# An antibody Fv against an Idiomarina Hpt-domain protein

The starting design is an antibody Fv modelled against a mostly helical surface of a probable signal transduction protein from Idiomarina that contains an Hpt domain. All structures and binding outcomes here are computed, not measured.

Target: MSSNSAQIDFNRGLRHCDNQHSLYREVLNCYLEQFAPLLNTEDLLEDVEAARLKLHTLKSLSATIGATDLSLLAAQLFKDWQLKTYEQRIEAVTQVNAELAAVNEKIASYCNDVVPDD

Starting design: VH: QVQLVESGGGVVRPGRSLRLSCAASGFTFSRYRFNWVRQAPGKGLEWVAYIFPYTNIKYYRDSVKGRFTISRDDSKNTLYLQMNSLRTEDTAVYYCARFKKPFAPDLPLNDDSYVWGLGTTVTVSS VL: DIVMTQSPLSLSVTPGEPASISCRSSQSLLNIFGDDQLDWYLQKPGHSPQLLIYLASNLFSGVPDRFSGSGSGTEYTLKISRVEAEDVGVYYCMQQLQGRATFGQGTKLEIK

In silico complex, binder last:
Amino acid sequence: MSSNSAQIDFNRGLRHCDNQHSLYREVLNCYLEQFAPLLNTEDLLEDVEAARLKLHTLKSLSATIGATDLSLLAAQLFKDWQLKTYEQRIEAVTQVNAELAAVNEKIASYCNDVVPDD
Amino acid sequence: QVQLVESGGGVVRPGRSLRLSCAASGFTFSRYRFNWVRQAPGKGLEWVAYIFPYTNIKYYRDSVKGRFTISRDDSKNTLYLQMNSLRTEDTAVYYCARFKKPFAPDLPLNDDSYVWGLGTTVTVSS
Amino acid sequence: DIVMTQSPLSLSVTPGEPASISCRSSQSLLNIFGDDQLDWYLQKPGHSPQLLIYLASNLFSGVPDRFSGSGSGTEYTLKISRVEAEDVGVYYCMQQLQGRATFGQGTKLEIK
Repeated sequence: MSSNSAQIDFNRGLRHCDNQHSLYREVLNCYLEQFAPLLNTEDLLEDVEAARLKLHTLKSLSATIGATDLSLLAAQLFKDWQLKTYEQRIEAVTQVNAELAAVNEKIASYCNDVVPDD
Repeated sequence: QVQLVESGGGVVRPGRSLRLSCAASGFTFSRYRFNWVRQAPGKGLEWVAYIFPYTNIKYYRDSVKGRFTISRDDSKNTLYLQMNSLRTEDTAVYYCARFKKPFAPDLPLNDDSYVWGLGTTVTVSS
Repeated sequence: DIVMTQSPLSLSVTPGEPASISCRSSQSLLNIFGDDQLDWYLQKPGHSPQLLIYLASNLFSGVPDRFSGSGSGTEYTLKISRVEAEDVGVYYCMQQLQGRATFGQGTKLEIK
């Protein structure tokens, strides 16, 4: 929907993996396994400590794979989670999920276009 | 209750085909990667094939590449292994297995993260 | 493929005594976060494999604390502090660092 496709710098992510393509693909696969379902707003609202851990994980893993803008967005939400109202948390999670969905689509396209090293 | 159940094993002659199924229940099937692992009589565990969710990625051990095809049907919560051009050395118990390999150590594992089926026996003999 | 080599391949232990199994990989199993991507399984006679240890040193839920794992990089060890009769079976180390999995040859543990 959004024409602002998620920004993921695959060259930066690959450099984080010492330019080892098969290792980077496995890191991307692990990312999709954890985050393709997106953040579950109800789960995050239910348990503050679990929410902060999930957001911290999203922040660090997004940076690692080269999704710097998403990492900054997650960091901002992690920092301010306990200061936000219920409605602010819903709005922030919606914004993060829109960016995360776009990143997930870019990752899947990248992985599908690269010939596996079988 | 998280469960994987294999079926479709049998006795066939070399050169024939079999299709194994692995029915999953108790979890959201579409989120997980799956493996087929086999064990020949009196031998060790041998990884056979891997399929990833969300992408087209599949891997095979070299000895089955081109003969076996792993696939999944997320709408039926079922994993498949199509085995063509079967050989006597393919004789084994075949397990389907779900691994949830942590992306980072701070991600929790629970009893549902690692699941094996009970296996289905394939015998290829002349 | 990453080759996993276990030692010993067979082990006979008096009940109550310790046991130790080593696993060596042909290349480092550390991922980019520094976690060792090495799991230990036990296959009891007539059963499917069961997970004992994940990420080299973490005890899986429900596994008795007499089991422990250690090591890093290319060298890993599974220890049983006091072997019991139900520990009989074949022990495997396994890696899936890059998506393709490989198992060690297995170590058969028997009671004297």

HC and LC mark the binder's heavy and light chains, each numbered sequentially; unmarked residues are the target's. HC Arg33 forms salt bridges with Glu26 and Glu33, while CDR-H2 lies across Asn29, Leu32, Ala108 and Cys111. CDR-H3 and CDR-L1 cover Val27, Cys30 and Leu61.

## CDR-H3, CDR-H2 and neighbouring loops

Candidate 1 combines HC F103M, HC D106N and LC I32V. HC Phe103 touches Val27 and Cys30, HC Asp106 meets Leu53 and hydrogen-bonds to Thr57, and LC Ile32 covers Cys17, Leu23 and Val27. Introducing these mutations leaves predicted affinity about unchanged, so the start remains the running best. All three positions lose contacts, perhaps offset by LC Phe33 reaching Thr64 and LC Leu97 reaching Leu23.

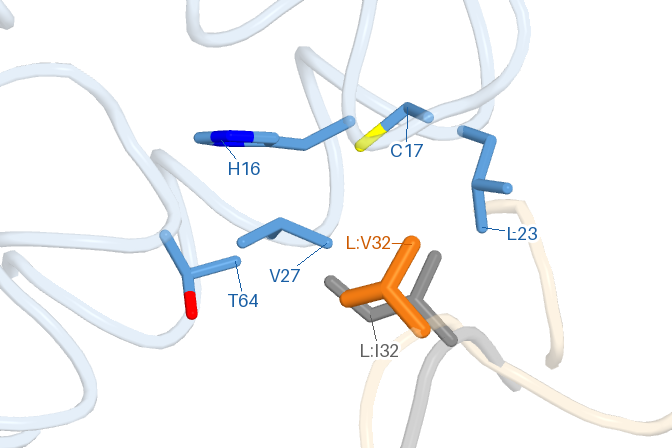
LC I32V (old side chain gray, new orange) with target Cys17, Leu23 and Val27 in blue. Only one of the repeated predictions is pictured each time, with dashes for its possible hydrogen bonds; a bond that most other predictions lack is treated as absent in the text.

Candidate 2 carries HC T55I by Ala108 and Cys111, HC Y59N by Pro116 and Asp118, and LC Q96Y, where glutamine grazes Glu26. With these in place, the binder is predicted to bind far more loosely. No reliable pose emerges, so contacts cannot explain the loss.

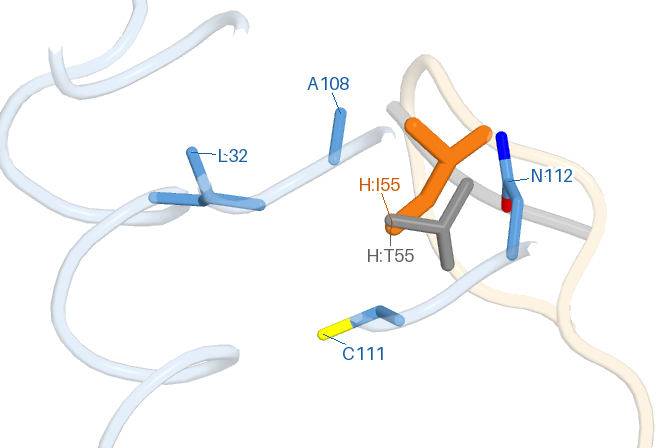
HC T55I overlaid on the starting pose, near Ala108 and Cys111.

Candidate 3 pairs HC R31E, where arginine rests on Pro37, with HC K101T, where lysine forms a salt bridge with Glu26. The change is roughly neutral for predicted binding and is not kept. The Pro37 contact fades and the bridge disappears, a loss perhaps tolerated because HC Arg33 also pairs with Glu26.

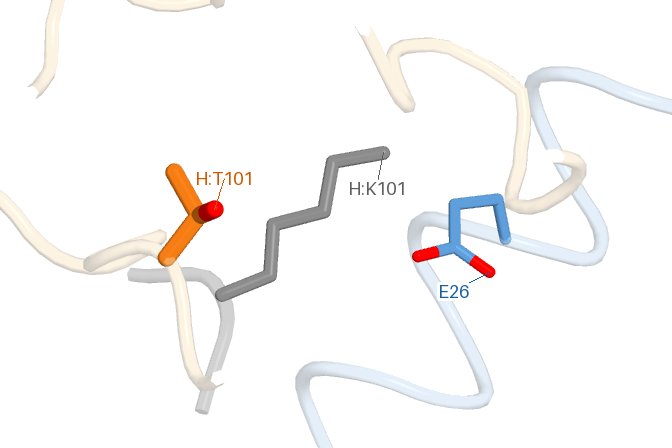
HC K101T beside Glu26.

Candidate 4 joins HC K100V, at a position without lasting contact, to HC F103L, replacing the ring on Val27 and Cys30. Introducing both sharply decreases predicted affinity. The pose is uncertain, and since methionine is tolerated at HC 103 in candidate 1, ring loss alone seems an insufficient explanation.

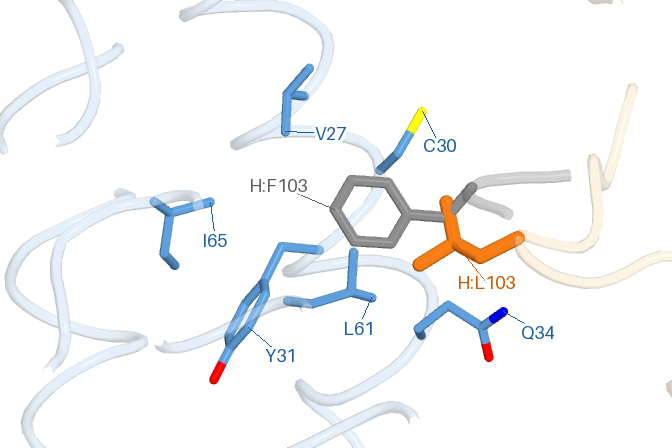
HC F103L near Val27, Cys30 and Leu61.

Candidate 5 makes HC Y54Q over Leu32 and Ala36, HC N56Y at a backbone hydrogen bond to Asn112, and LC F33V against Leu61. This variant is expected to bind much more loosely. It cannot be placed confidently; removing two rings from nonpolar patches may contribute.

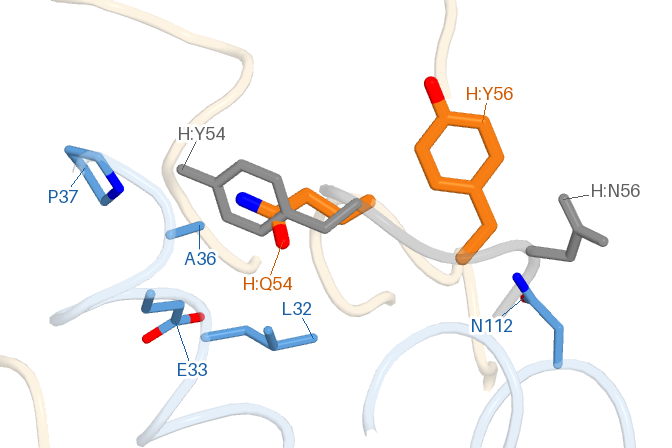
HC Y54Q and N56Y near Leu32, Ala36 and Asn112.

Candidate 6 combines HC Y54E, again over Leu32 and Ala36, with HC L107P, where leucine meets Gln34. The change hurts predicted binding. With no dependable pose, charge repulsion near Glu33 and a proline-constrained loop are both possible causes.

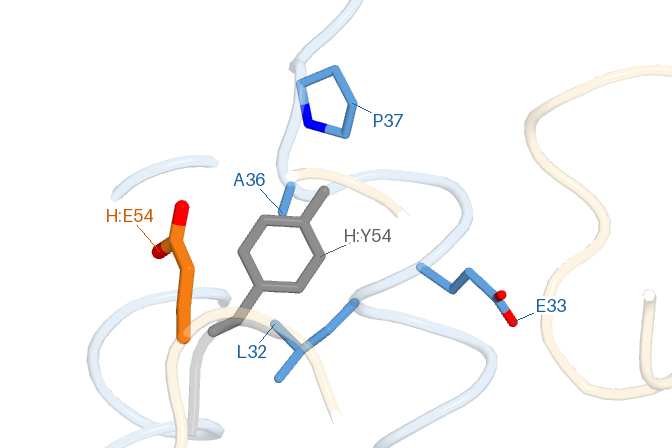
HC Y54E overlaid on the starting pose, near Leu32, Glu33 and Ala36.

## Around Asn29 and Glu33

Candidate 7 brings HC P53Q, where proline has no steady partner, and HC T55H, where threonine lies against Ala108 and Cys111. Introducing the pair increases predicted affinity, making this the running best. HC Gln53 hydrogen-bonds to Glu33, while HC His55 keeps the packing and bonds to Asn29. Either new polar contact could account for the gain.

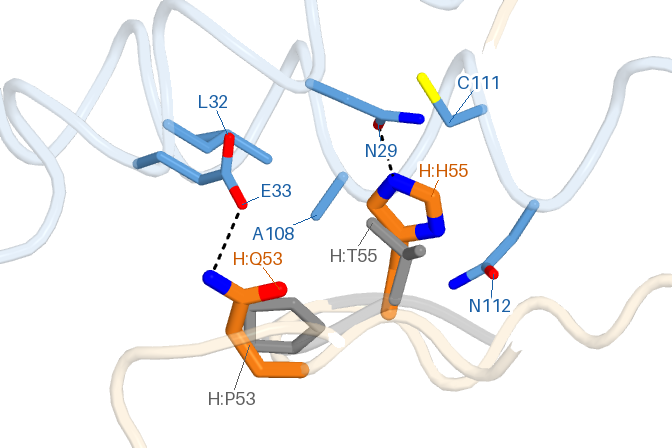
HC P53Q and T55H with Asn29, Glu33, Ala108 and Cys111.

Candidate 8 applies HC R33A to the arginine bridging Glu26 and Glu33, and HC Y59I to a tyrosine now bonded to Arg25 and touching Pro116. The resulting binder is modelled as binding far more loosely. Its placement is unresolved, but leaving the glutamates without their shared positive partner is plausibly costly.

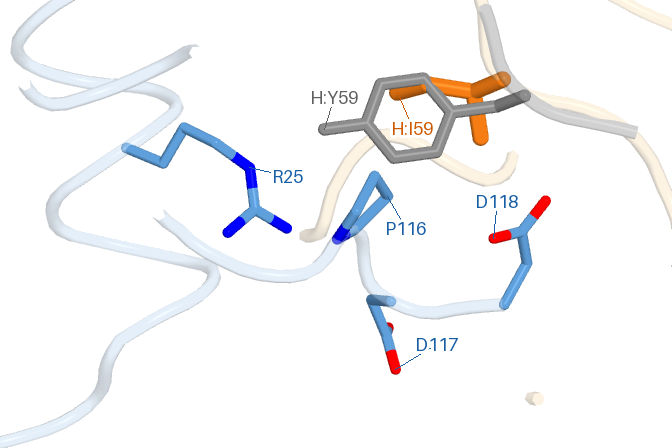
HC Y59I overlaid on the earlier pose, near Arg25 and Pro116.

Candidate 9 has HC Y54R, where tyrosine covers Leu32, Glu33 and Ala36, and HC A104V, where alanine touches Leu61. The change badly hurts predicted binding. No trustworthy pose results; lost aromatic packing or crowding at Leu61 could be responsible.

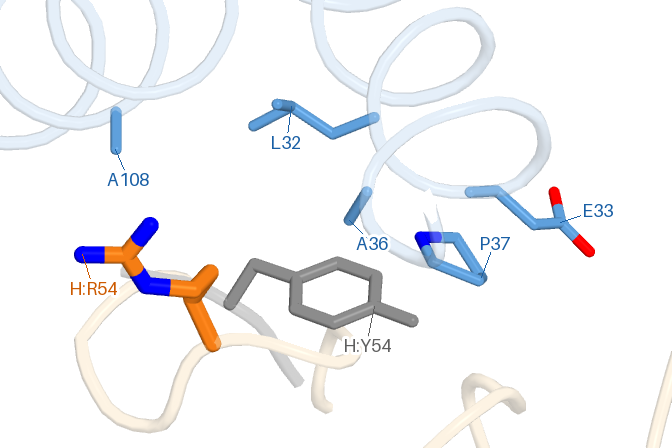
HC Y54R near Leu32, Glu33 and Ala36.

## The Leu53 helix and CDR-L3

Candidate 10 combines HC R31V, D106Y and P108L. HC Arg31 grazes Pro37, HC Asp106 touches Leu53 and now bonds to His56, and HC Pro108 lacks a steady partner. Introducing the three greatly decreases predicted affinity. The pose is unclear, though added bulk and a lost proline might reshape CDR-H3.

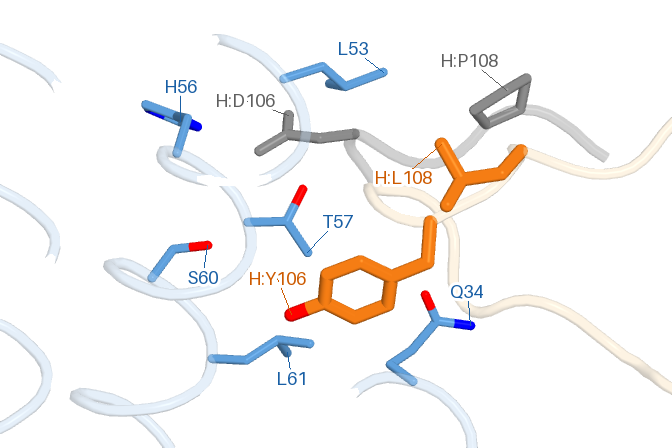
HC D106Y and P108L overlaid on the earlier pose, near Leu53, His56 and Thr57.

Candidate 11 makes HC Q53Y at the Glu33 hydrogen bond, HC Y59R against Arg25 and Pro116, and LC L97I against Leu23. With these mutations, predicted binding is far looser. There is no reliable structure, but losing glutamine's bond or placing a positive charge beside Arg25 could matter.

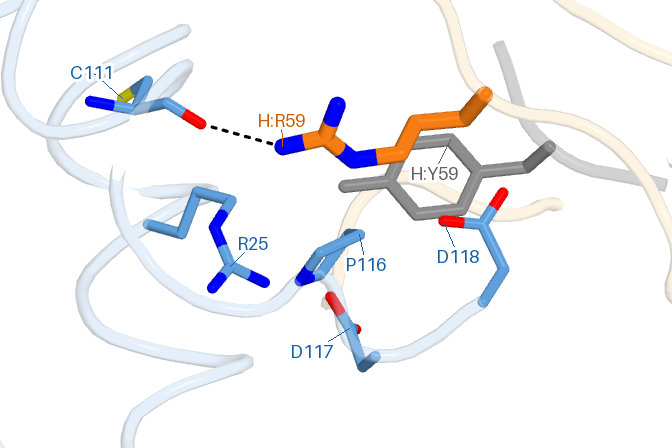
HC Y59R near Arg25, Pro116 and Asp118.

Candidate 12 pairs HC D106L, replacing the aspartate on Leu53 and His56, with LC Q98L, replacing a glutamine on Ser22. The change helps predicted binding, and this becomes the running best. HC Leu106 only brushes Leu53, His56 and Thr57, whereas LC Leu98 covers both Ser22 and Leu23. That added nonpolar contact may help, although neither mutation is tested alone.

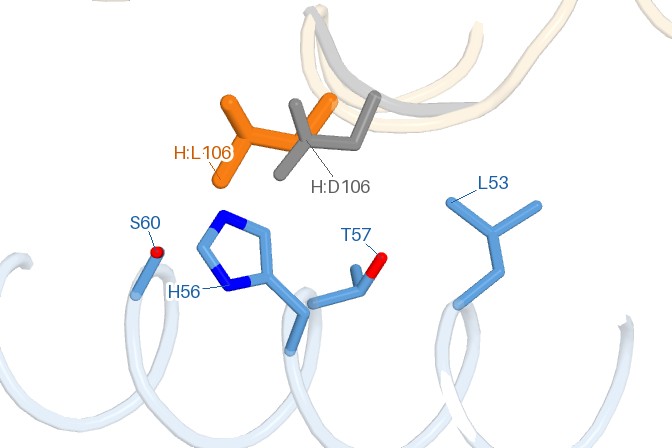
HC D106L near Leu53, His56 and Thr57.

Candidate 13 carries HC L106F at that light contact and LC G99Y, where glycine skims Glu26. Introducing the two rings strongly decreases predicted affinity. The binder finds no convincing placement, possibly because one or both sites lack room.

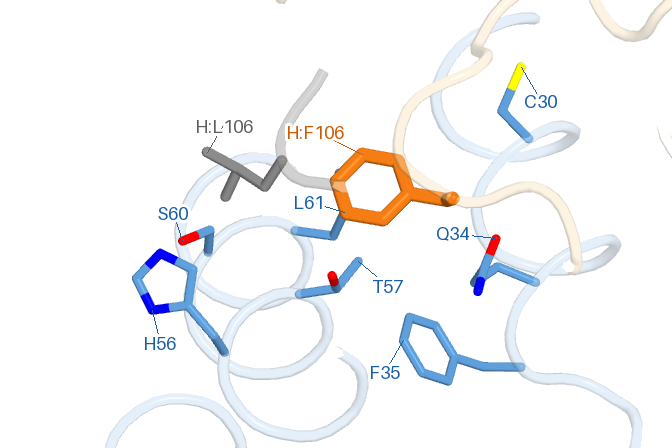
HC L106F overlaid on the earlier pose, near His56, Thr57 and Leu61.

Candidate 14 combines HC H55T, HC L106E and LC L98I. HC His55 bonds to Asn29 and touches Ala108 and Cys111, HC Leu106 brushes the Leu53 helix, and LC Leu98 covers Ser22 and Leu23. This variant is predicted to bind more tightly and becomes the running best. HC Thr55 and LC Ile98 preserve the packing, HC Glu106 scarcely reaches Leu53, and the Asn29 bond goes. These contacts do not explain the gain, though new packing elsewhere, including HC Ile57 on Arg25 and HC Pro102 on Cys30, may contribute.

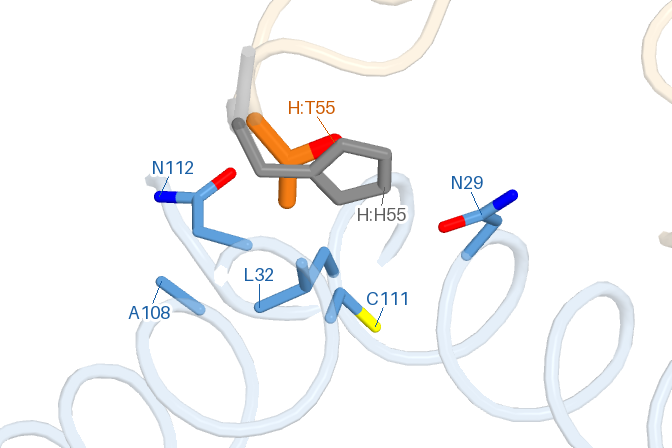
HC H55T near Asn29, Ala108 and Cys111.

## Asn112 and the Glu26 helix

Candidate 15 joins HC N56G, where asparagine lies against Asn112 with a backbone hydrogen bond, to LC G99T, where glycine skims Glu26. The change severely hurts predicted binding. LC Thr99 gains a hydrogen bond to Glu26, but HC Gly56 nearly loses Asn112. A more flexible CDR-H2, or the loss of glycine in CDR-L3, may outweigh the new bond.

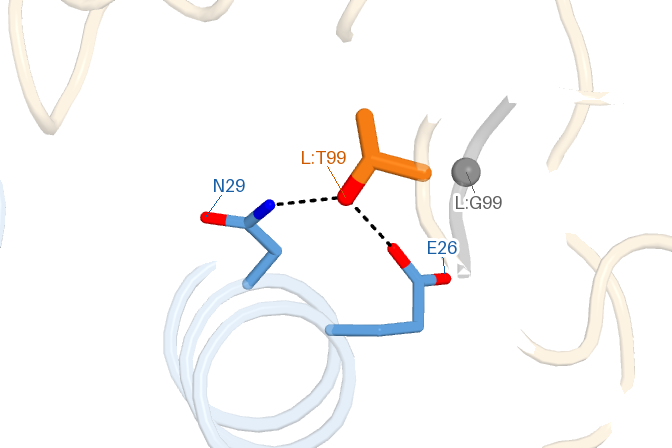
LC G99T near Glu26 and Asn29.

Candidate 16 makes HC R33Y at the salt bridges to Glu26 and Glu33, and HC Y50N, where tyrosine grazes Glu26 and Asn29. Introducing both greatly decreases predicted affinity. The bridges vanish, HC Asn50 has no steady partner, and the binder shifts, with CDR-H2 bonding to Asn29. As in candidate 8, lost charge pairing is a likely factor.

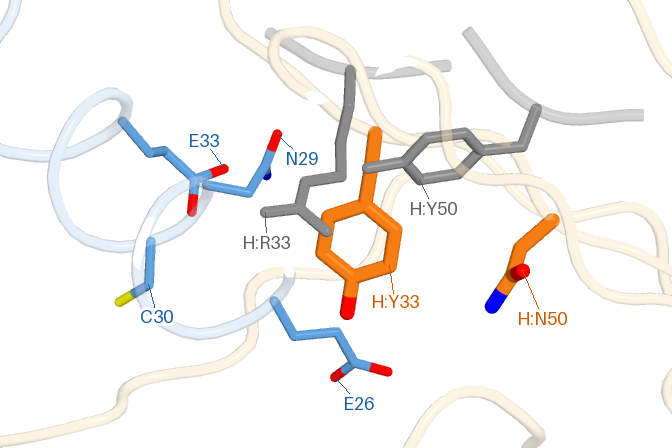
HC R33Y and Y50N near Glu26, Asn29 and Glu33.

Candidate 17 carries HC F52N, HC F103M and LC L97N. HC Phe52 covers Asn29, Leu32 and Glu33; HC Phe103 contacts Cys30, Gln34, Thr57 and Leu61; LC Leu97 touches Leu23. So altered, the binder is expected to bind far more loosely. In a shifted pose, HC Asn52 bonds to Glu26, HC Met103 meets Val27 and Cys30, and LC Asn97 leaves Leu23. The new hydrogen bonds probably cannot replace the lost hydrophobic packing.

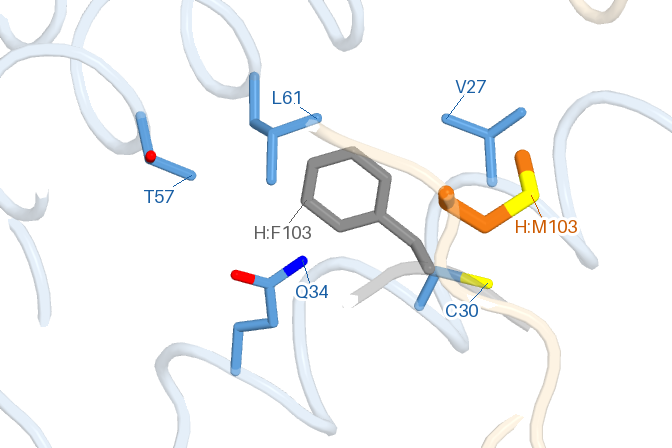
HC F103M near Val27, Cys30, Gln34 and Leu61.

## The whole interface

Candidate 14 is the overall best, with far stronger predicted binding than the start. Its net mutations are HC P53Q, HC D106E and LC Q98I.

Final design: VH: QVQLVESGGGVVRPGRSLRLSCAASGFTFSRYRFNWVRQAPGKGLEWVAYIFQYTNIKYYRDSVKGRFTISRDDSKNTLYLQMNSLRTEDTAVYYCARFKKPFAPELPLNDDSYVWGLGTTVTVSS VL: DIVMTQSPLSLSVTPGEPASISCRSSQSLLNIFGDDQLDWYLQKPGHSPQLLIYLASNLFSGVPDRFSGSGSGTEYTLKISRVEAEDVGVYYCMQQLIGRATFGQGTKLEIK

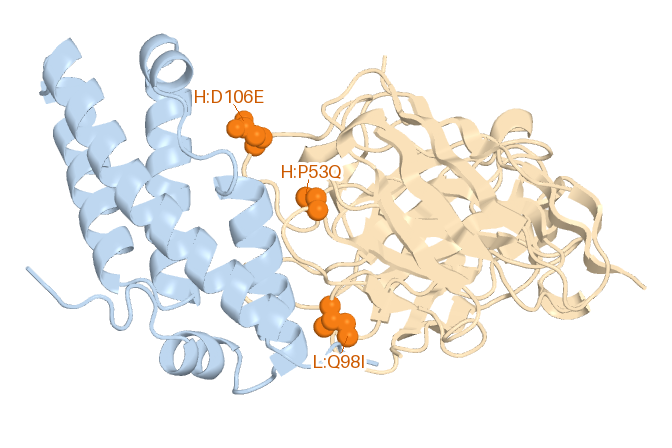
The final complex, target pale blue and binder pale orange, with side chains that differ from the start as orange spheres.

Because mutations always come in groups, preferences at single positions are inferences. The predictions favor a positive side chain at HC 33 between Glu26 and Glu33, supported by glutamine donating a hydrogen bond from HC 53. Around this polar centre they favor aromatics at HC 52 and 54 over Leu32, large hydrophobic residues at HC 103 and LC 33 over Cys30 and Leu61, and aliphatic residues at LC 97 and 98 against Leu23.

Threonine or histidine suits HC 55, and HC 106 accepts several non-aromatic side chains. The predictions favor keeping HC Asn56, HC Tyr59 and LC Gly99, and they weigh against rings at HC 106, removing HC Arg33, or trading the CDR-H2 aromatics for polar or charged residues.